Shaping a nanobody against a Streptomyces anti-sigma factor

The target is an anti-sigma factor, or possibly one domain of it, from an unclassified Streptomyces.

Target sequence: MDVLGGLTAAPPKTVIHVEDVEPHEVAPGILRRKLPVTAYARGWLIGFAAGTEWPETDEHPTEERYFVISGEVIDGGERHGPESHVVFAPGSEHRPRTETGARMPGISMLSA

Starting nanobody: QVQLVESGGGVVQAGGSLRLSCAASGSLDGSIVLAWYRQAPGNVRRLVAAILTEDGDINYEDSVRGRFTISRDNAENTVSLQMNSLKPEDTAIYYCNVAEFDDRKTSVKLSWGQGTQVTVSS

Structure prediction before any mutation:
């Protein structure tokens, strides 16, 4: 941390271990961890229990991406298993669900 | 959604100073980023400066570092941009932006002001 003049510049690198982040329940069986925010993007990690669905249509005012690290997510009528990388353009929307459970980190852009 | 109103724009000589202010209609307690963007004619809107509200970390576009200072006043629900040593290339419409956390979504809520014109003449 640079304390000269009392101002703190954004760091060039931030590392967090997801196990140190308290999960927040979005809906029964769906947990979200808030990952670091920068001026450009917000990170998150979603864990779905088996047989769950996102509580309502999620609208994307900006680009959003997620990566499936385990399980399978059903999104837009398609199944995305591990190592799927999914990109949503601004103005898109979706309501993902899972039969198996799924764990997926993602990123939401803050602007164009 | 928070409504944002910018003020303080105008015409100024190169080397001069302006202070932009952005008044929010409600509390900024839910914000994760408070920012100023600018859009020069024929260009895309670009980030100028941002406050990351969790830690108070500040990010500046390289071309304004050392000349511009972003600040916030929690009691007044305002975000300000002090602009010193202005150059003709700083001419743009400046927009206030607030990004907010939504507990029920992975997406962000974005609020934009209407913009305020800054024109720097030689």

Numbering is sequential along each chain, with no antibody scheme. The site spans target strands carrying R32, K34, V37, R42, W44, D58 and E64, and loops around T8, A39 and L110. All structures and effects here are computed by prediction, and none is measured. Each variant makes its substitutions in the template, the best binder so far.

True or false: I58E with R104S makes a weaker predicted binder? The binder's I58, in CDR2, pairs its backbone with target T8 and A10, while R104, in CDR3, only grazes the area around target W54.

Result: True, it is predicted to be much weaker. No reliable pose emerges, so the contacts cannot say which substitution is responsible.

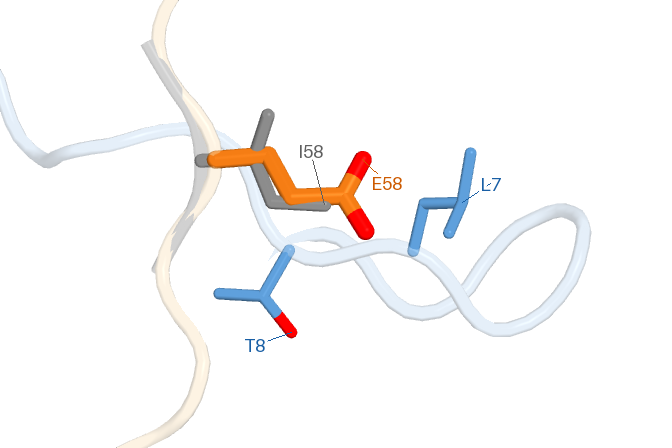
I58E near target L7 and T8, with the variant laid onto the earlier pose; in close-ups the old side chain is gray, the new one orange and the target blue. The close-ups each come from a single predicted structure, whose polar contacts are dashed; a bond that most other predictions lack is treated as absent in the text.

Is L52E with L110I harmful or helpful? The binder's L52, in CDR2, rests on target T38 and A39, and its L110, in CDR3, meets the target's own L110.

Result: Very harmful, apparently. The model cannot place this binder with confidence. A charge may be unwelcome on the largely nonpolar patch under position 52.

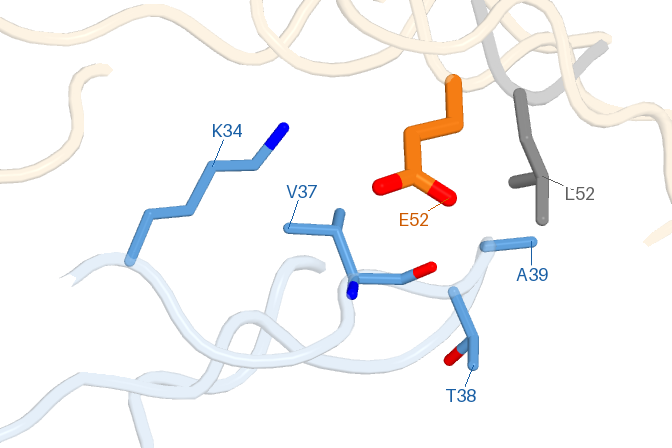
L52E with target K34, V37, T38 and A39.

How does I32F with F101L alter recognition of the target? The binder's I32, in CDR1, lies against target V37 and R42, and F101, in CDR3, against R32, K34 and R42.

Result: Predicted recognition improves greatly, and this becomes the template. F32 makes no lasting contact, while L101 takes up target V37 and R42 and hydrogen-bonds to R42 through its backbone. Binder D102 shifts its backbone bond from target R32 to R42, and D103 gains a salt bridge there, although CDR2 loses some contacts. The smaller leucine may let CDR3 settle around R42, but the effect belongs to the pair.

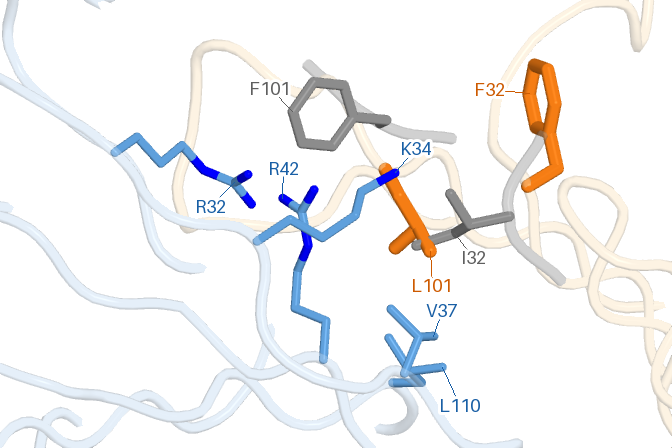
F101L and I32F with target R32, K34, V37, R42 and L110.

Good or bad for binding: N59Q with L110F? The binder's N59 touches target A39, and its L110 touches target T62, L110 and S111.

Result: Bad, by prediction. Q59 adds a hydrogen bond to the backbone of target A39, and F110 trades target S111 for P61. These contacts do not explain the decline.

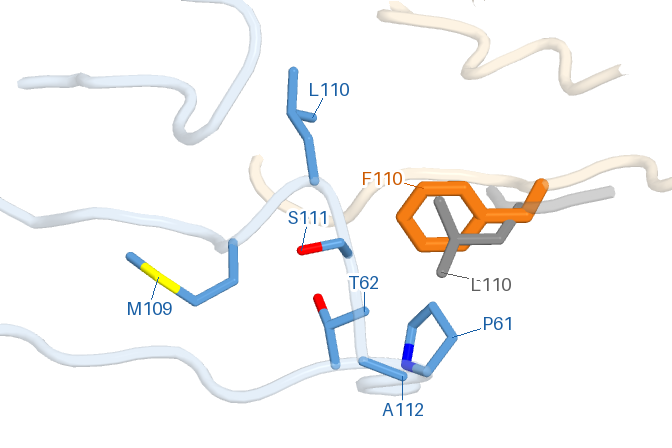
L110F with target P61, T62 and M109 to A112.

Does T106V with S107D sacrifice binding strength? In CDR3, T106 sits against target W44 and I46, bonding to D58 and E64 by its side chain and to R42 and S108 by its backbone. Binder S107 hydrogen-bonds to target R42, D58 and E59.

Result: Yes, much predicted strength is lost. V106 touches only target W54, D107 holds nothing steadily, and neighbouring CDR3 contacts disappear. Valine resembles threonine without the hydroxyl, and aspartate brings negative charge toward acidic residues, so either could dislodge the loop.

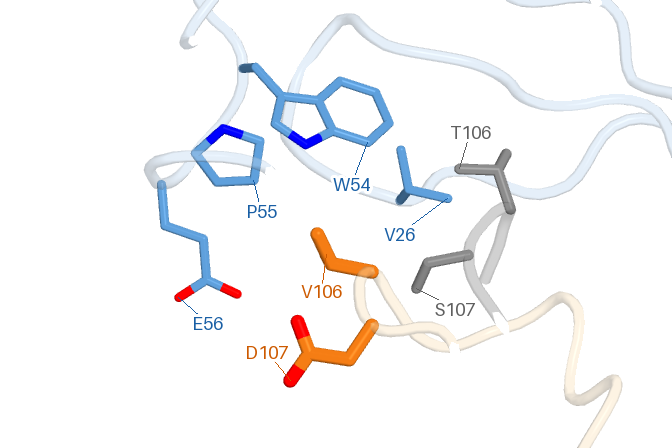
T106V and S107D with target V26, W54, P55 and E56, the old binder laid onto the new pose.

True or false: D29S with D57T weakens predicted binding? The binder's D29, in CDR1, has no stable contact, and D57, in CDR2, just brushes target T8 and P11.

Result: False, predicted binding strengthens, and both substitutions join the template. S29 remains out of contact, while T57 rests on target A10. Binder G56 gains backbone pairing with target T8, N59 regains a hydrogen bond to Y40, and D103 a salt bridge to R32. An uncharged threonine plausibly suits this uncharged loop, though S29 may contribute indirectly.

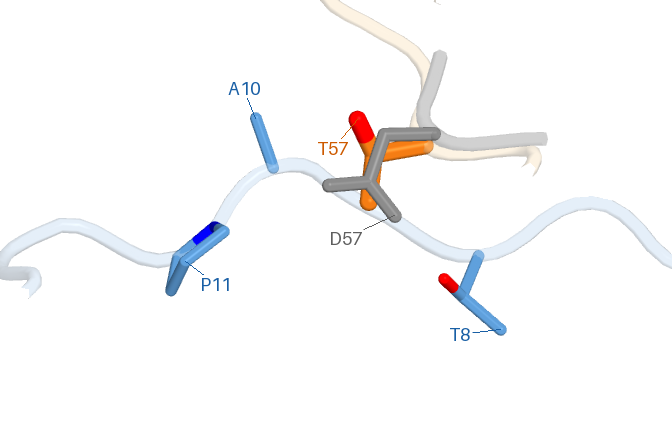
D57T with target T8, A10 and P11.

Is D103E with K105L harmful or helpful? The binder's D103 forms salt bridges with target R32, K34 and R42, and the backbone of K105 bonds to R32 and R42.

Result: Harmful, apparently. L105 keeps the backbone bonds, but E103 keeps a salt bridge only with target K34, and binder T106 loses its bond to R42. The shorter aspartate may position its charge better within this basic cluster.

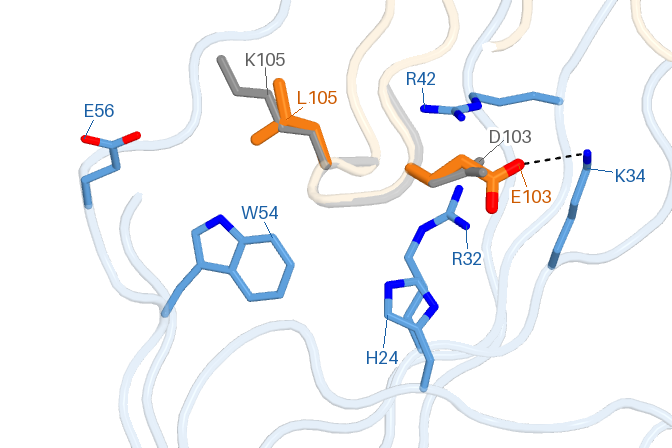
D103E and K105L with target H24, R32, K34, R42, W54 and E56.

How does T106L with S107L alter recognition? The binder's T106 lies against target W44 and I46 with its hydroxyl bonded to D58 and E64, and the backbone of S107 bonds to R42.

Result: Predicted recognition worsens sharply, leaving no dependable pose. Leucines are bulkier and lack hydroxyls, which probably suits this partly acidic pocket poorly.

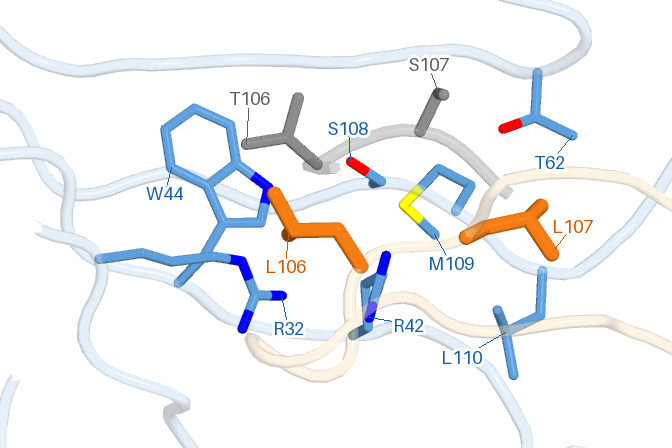
T106L and S107L with target R32, R42, W44, T62 and S108 to L110, the variant laid onto the earlier pose.

Good or bad for binding: L52I with L101I? The binder's L52 covers target V37, T38 and A39, while L101 touches V37 and R42 and bonds to R42 through its backbone.

Result: Bad, in the model. I52 keeps the same partners, but I101 loses target V37 and the backbone bond, and binder D103 loses its bridge to R42. Branching close to the backbone may fit position 101 poorly, even at equal size.

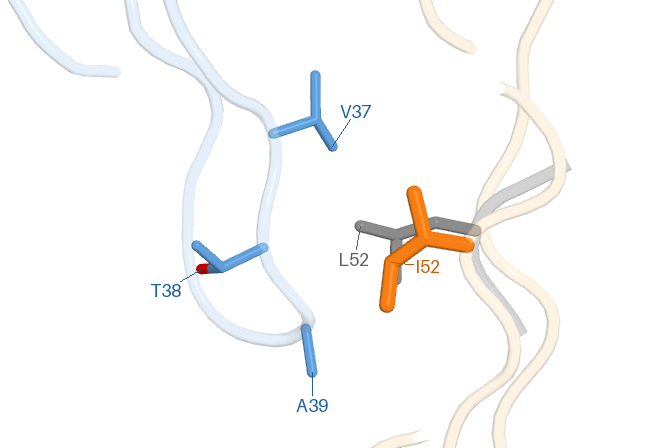
L52I with target V37, T38 and A39.

Does V33W with T106M cost binding strength? The binder's V33, in CDR1, touches target L110, and T106 links target D58 and E64 beside W44.

Result: Yes, predicted strength falls steeply. W33 spreads onto target V37, T38 and A39, while binder L52 loses T38 and A39. M106 reaches target W54, P96 and M104 but gives up the bonds to D58 and E64. The added packing seems a poor exchange for the contacts it displaces.

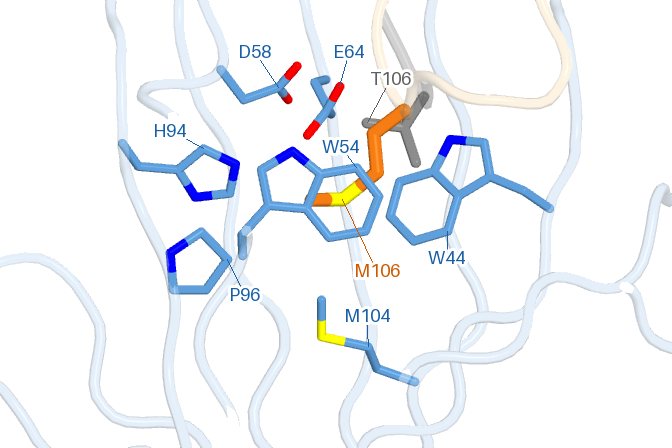
T106M with target W44, W54, D58, E64, H94, P96 and M104.

True or false: I58L with L101R gives a weaker predicted binder? The binder's I58 now leans on target L7 as well as pairing with T8 and A10, and L101 sits on V37 and R42.

Result: True, it is expected to be far weaker. L58 preserves its contacts, whereas R101 finds no stable partner and binder D103 and K105 lose bonds. Repulsion between the new arginine and target R42 is a likely contributor.

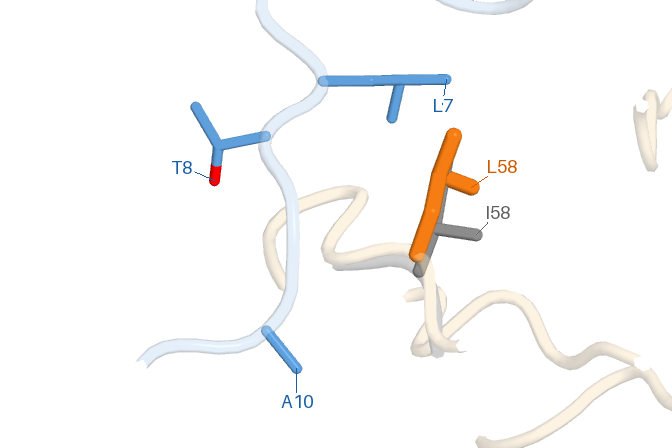
I58L with target L7, T8 and A10.

Is L52F with I58T harmful or helpful? The binder's L52 spans target V37 to A39, and I58 lies along L7, T8 and A10.

Result: Harmful, the prediction suggests. T58 keeps its contacts and adds a hydrogen bond to target T8, but F52 reaches only V37, and binder N59 lets go of Y40. A rigid ring may follow this patch less closely than leucine.

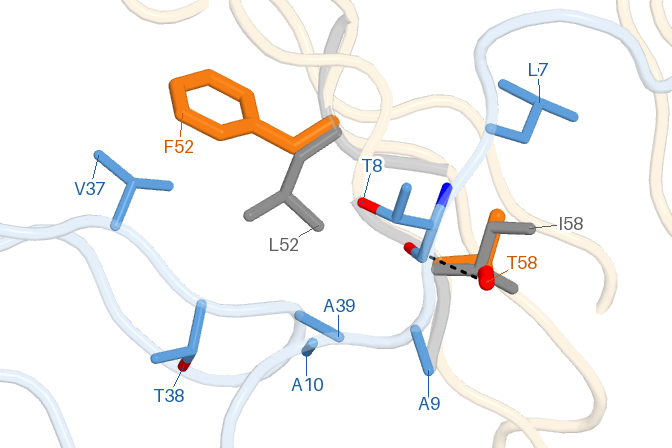
I58T and L52F with target L7 to A10 and V37 to A39.

How does L52R with T57L alter recognition? The binder's L52 rests on target V37, T38 and A39, and T57 on A10.

Result: Predicted recognition worsens. R52 bonds to the backbone of target V37 but leaves A39, and L57 extends to T8. Binder N59 loses its bond to target Y40, and D103 its bridges to R32 and K34, perhaps because the larger side chains shift the whole binder.

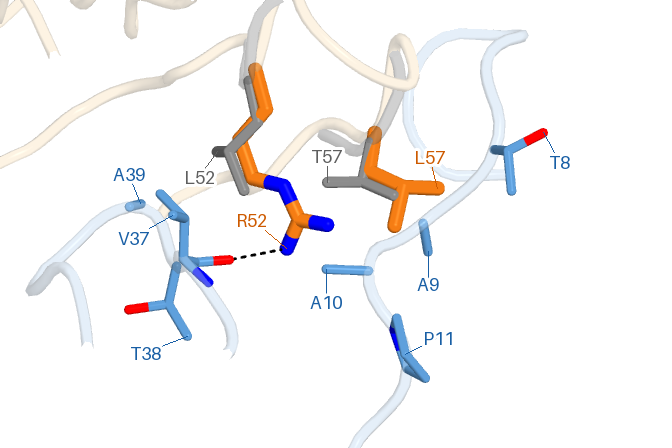
L52R and T57L with target T8 to P11 and V37 to A39.

Good or bad for binding: I58A with V108S? The binder's I58 touches target L7 beside its backbone pairing, and V108, in CDR3, presses against target R42.

Result: Very bad, as modelled. A58 keeps the same partners, but S108 merely skims the target, and binder L101 and T106 lose their backbone bonds to R42. Valine may help hold that arginine in place for the rest of CDR3.

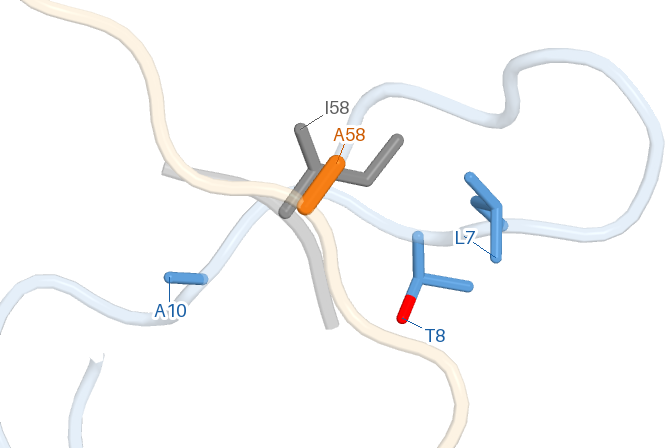
I58A with target L7, T8 and A10.

Does L52M with K105Y sacrifice binding strength? The binder's L52 covers target V37 to A39, and K105 holds R32 and R42 through its backbone.

Result: Yes, predicted strength drops. Y105 keeps those bonds and adds one to target E56, but M52 loses V37 and binder D103 loses its bridge to R32. With gains and losses mixed, the cause is unclear.

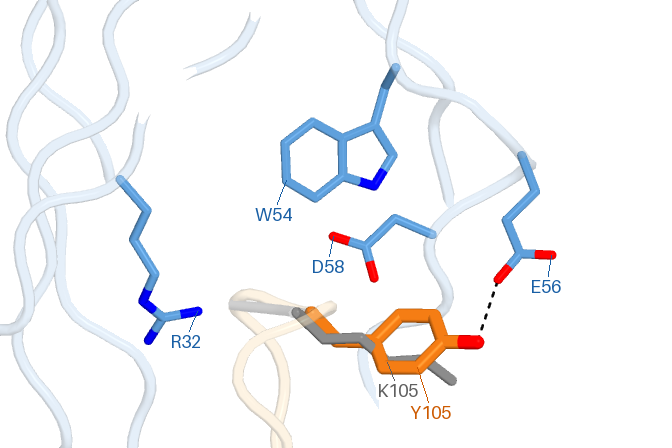
K105Y with target R32, W54, E56 and D58.

True or false: I58Q with V108W weakens predicted binding? The binder's I58 contacts target L7, T8 and A10, and V108 contacts R42.

Result: True, and by a large predicted margin. Q58 keeps the backbone pairing but loses target L7. W108 touches a broad patch including target V37, A41 and L110, yet binder G56, N59 and L101 lose hydrogen bonds. The large ring may wedge the partners out of alignment.

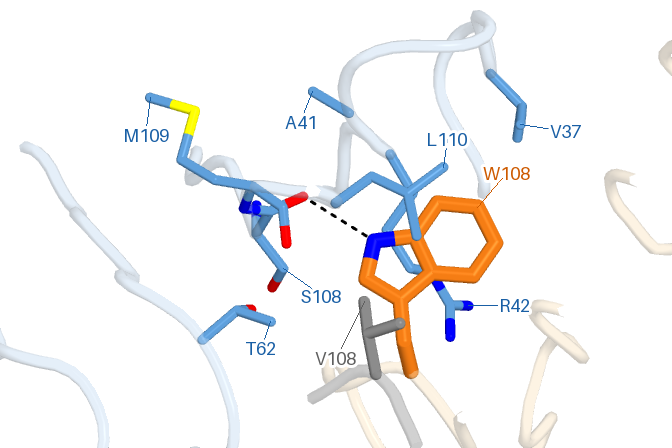
V108W with target V37, A41, R42, T62 and S108 to L110.

Is T57D with L101F, which restores the starting residues, harmful or helpful? The binder's T57 touches target A10, and L101 touches V37 and R42, with a backbone bond to R42.

Result: Very harmful, apparently. D57 bonds to target T8 and F101 reaches target L110, but the backbone bond to R42 goes, along with binder D103's bridge to R42 and K105's bond to R32. Since F32 and S29 are still present, T57 and L101 together appear important to the earlier gains.

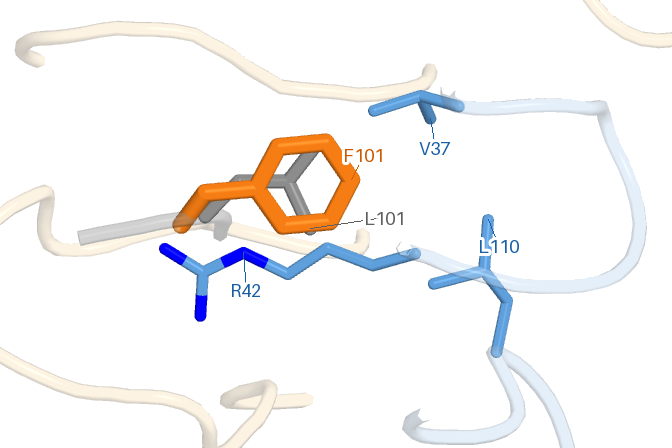
L101F with target V37, R42 and L110.

The best design overall carries D29S, I32F, D57T and F101L. It has a confidently modelled interface and is predicted to bind far better than the start.

Final nanobody: QVQLVESGGGVVQAGGSLRLSCAASGSLSGSFVLAWYRQAPGNVRRLVAAILTEDGTINYEDSVRGRFTISRDNAENTVSLQMNSLKPEDTAIYYCNVAELDDRKTSVKLSWGQGTQVTVSS

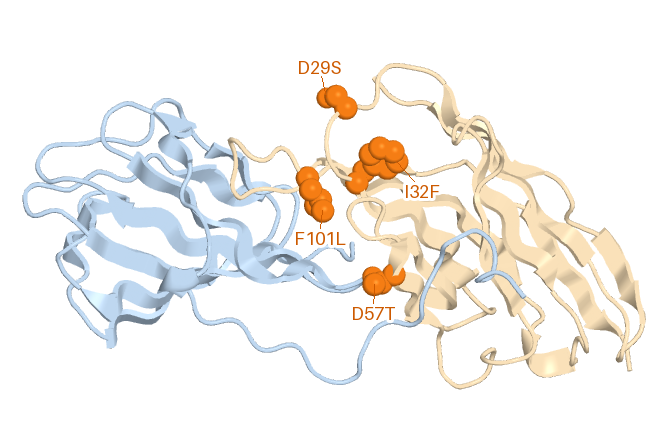
The whole final complex, with the target pale blue, the binder pale orange and side chains that differ from the start as orange spheres.

What does this target want from a binder? Substitutions came in pairs, so preferences at single positions are inferences. The predictions favor a CDR3 fitted around target R42, with leucine at binder position 101, compact nonpolar valine at 108, and aspartate at 103 to meet target R32, K34 and R42. They favor threonine at 106, whose hydroxyl reaches target D58 and E64, followed by a small serine at 107.

In CDR2, they favor leucine at 52 over target V37 to A39, uncharged threonine at 57 against A10, and isoleucine at 58 beside L7, with the backbone paired to T8 and A10. They disfavor charge at binder positions 52 and 101, losing the hydroxyl at 106, and bulky rings at 33, 101 and 108, where extra packing comes with the loss of existing hydrogen bonds or salt bridges.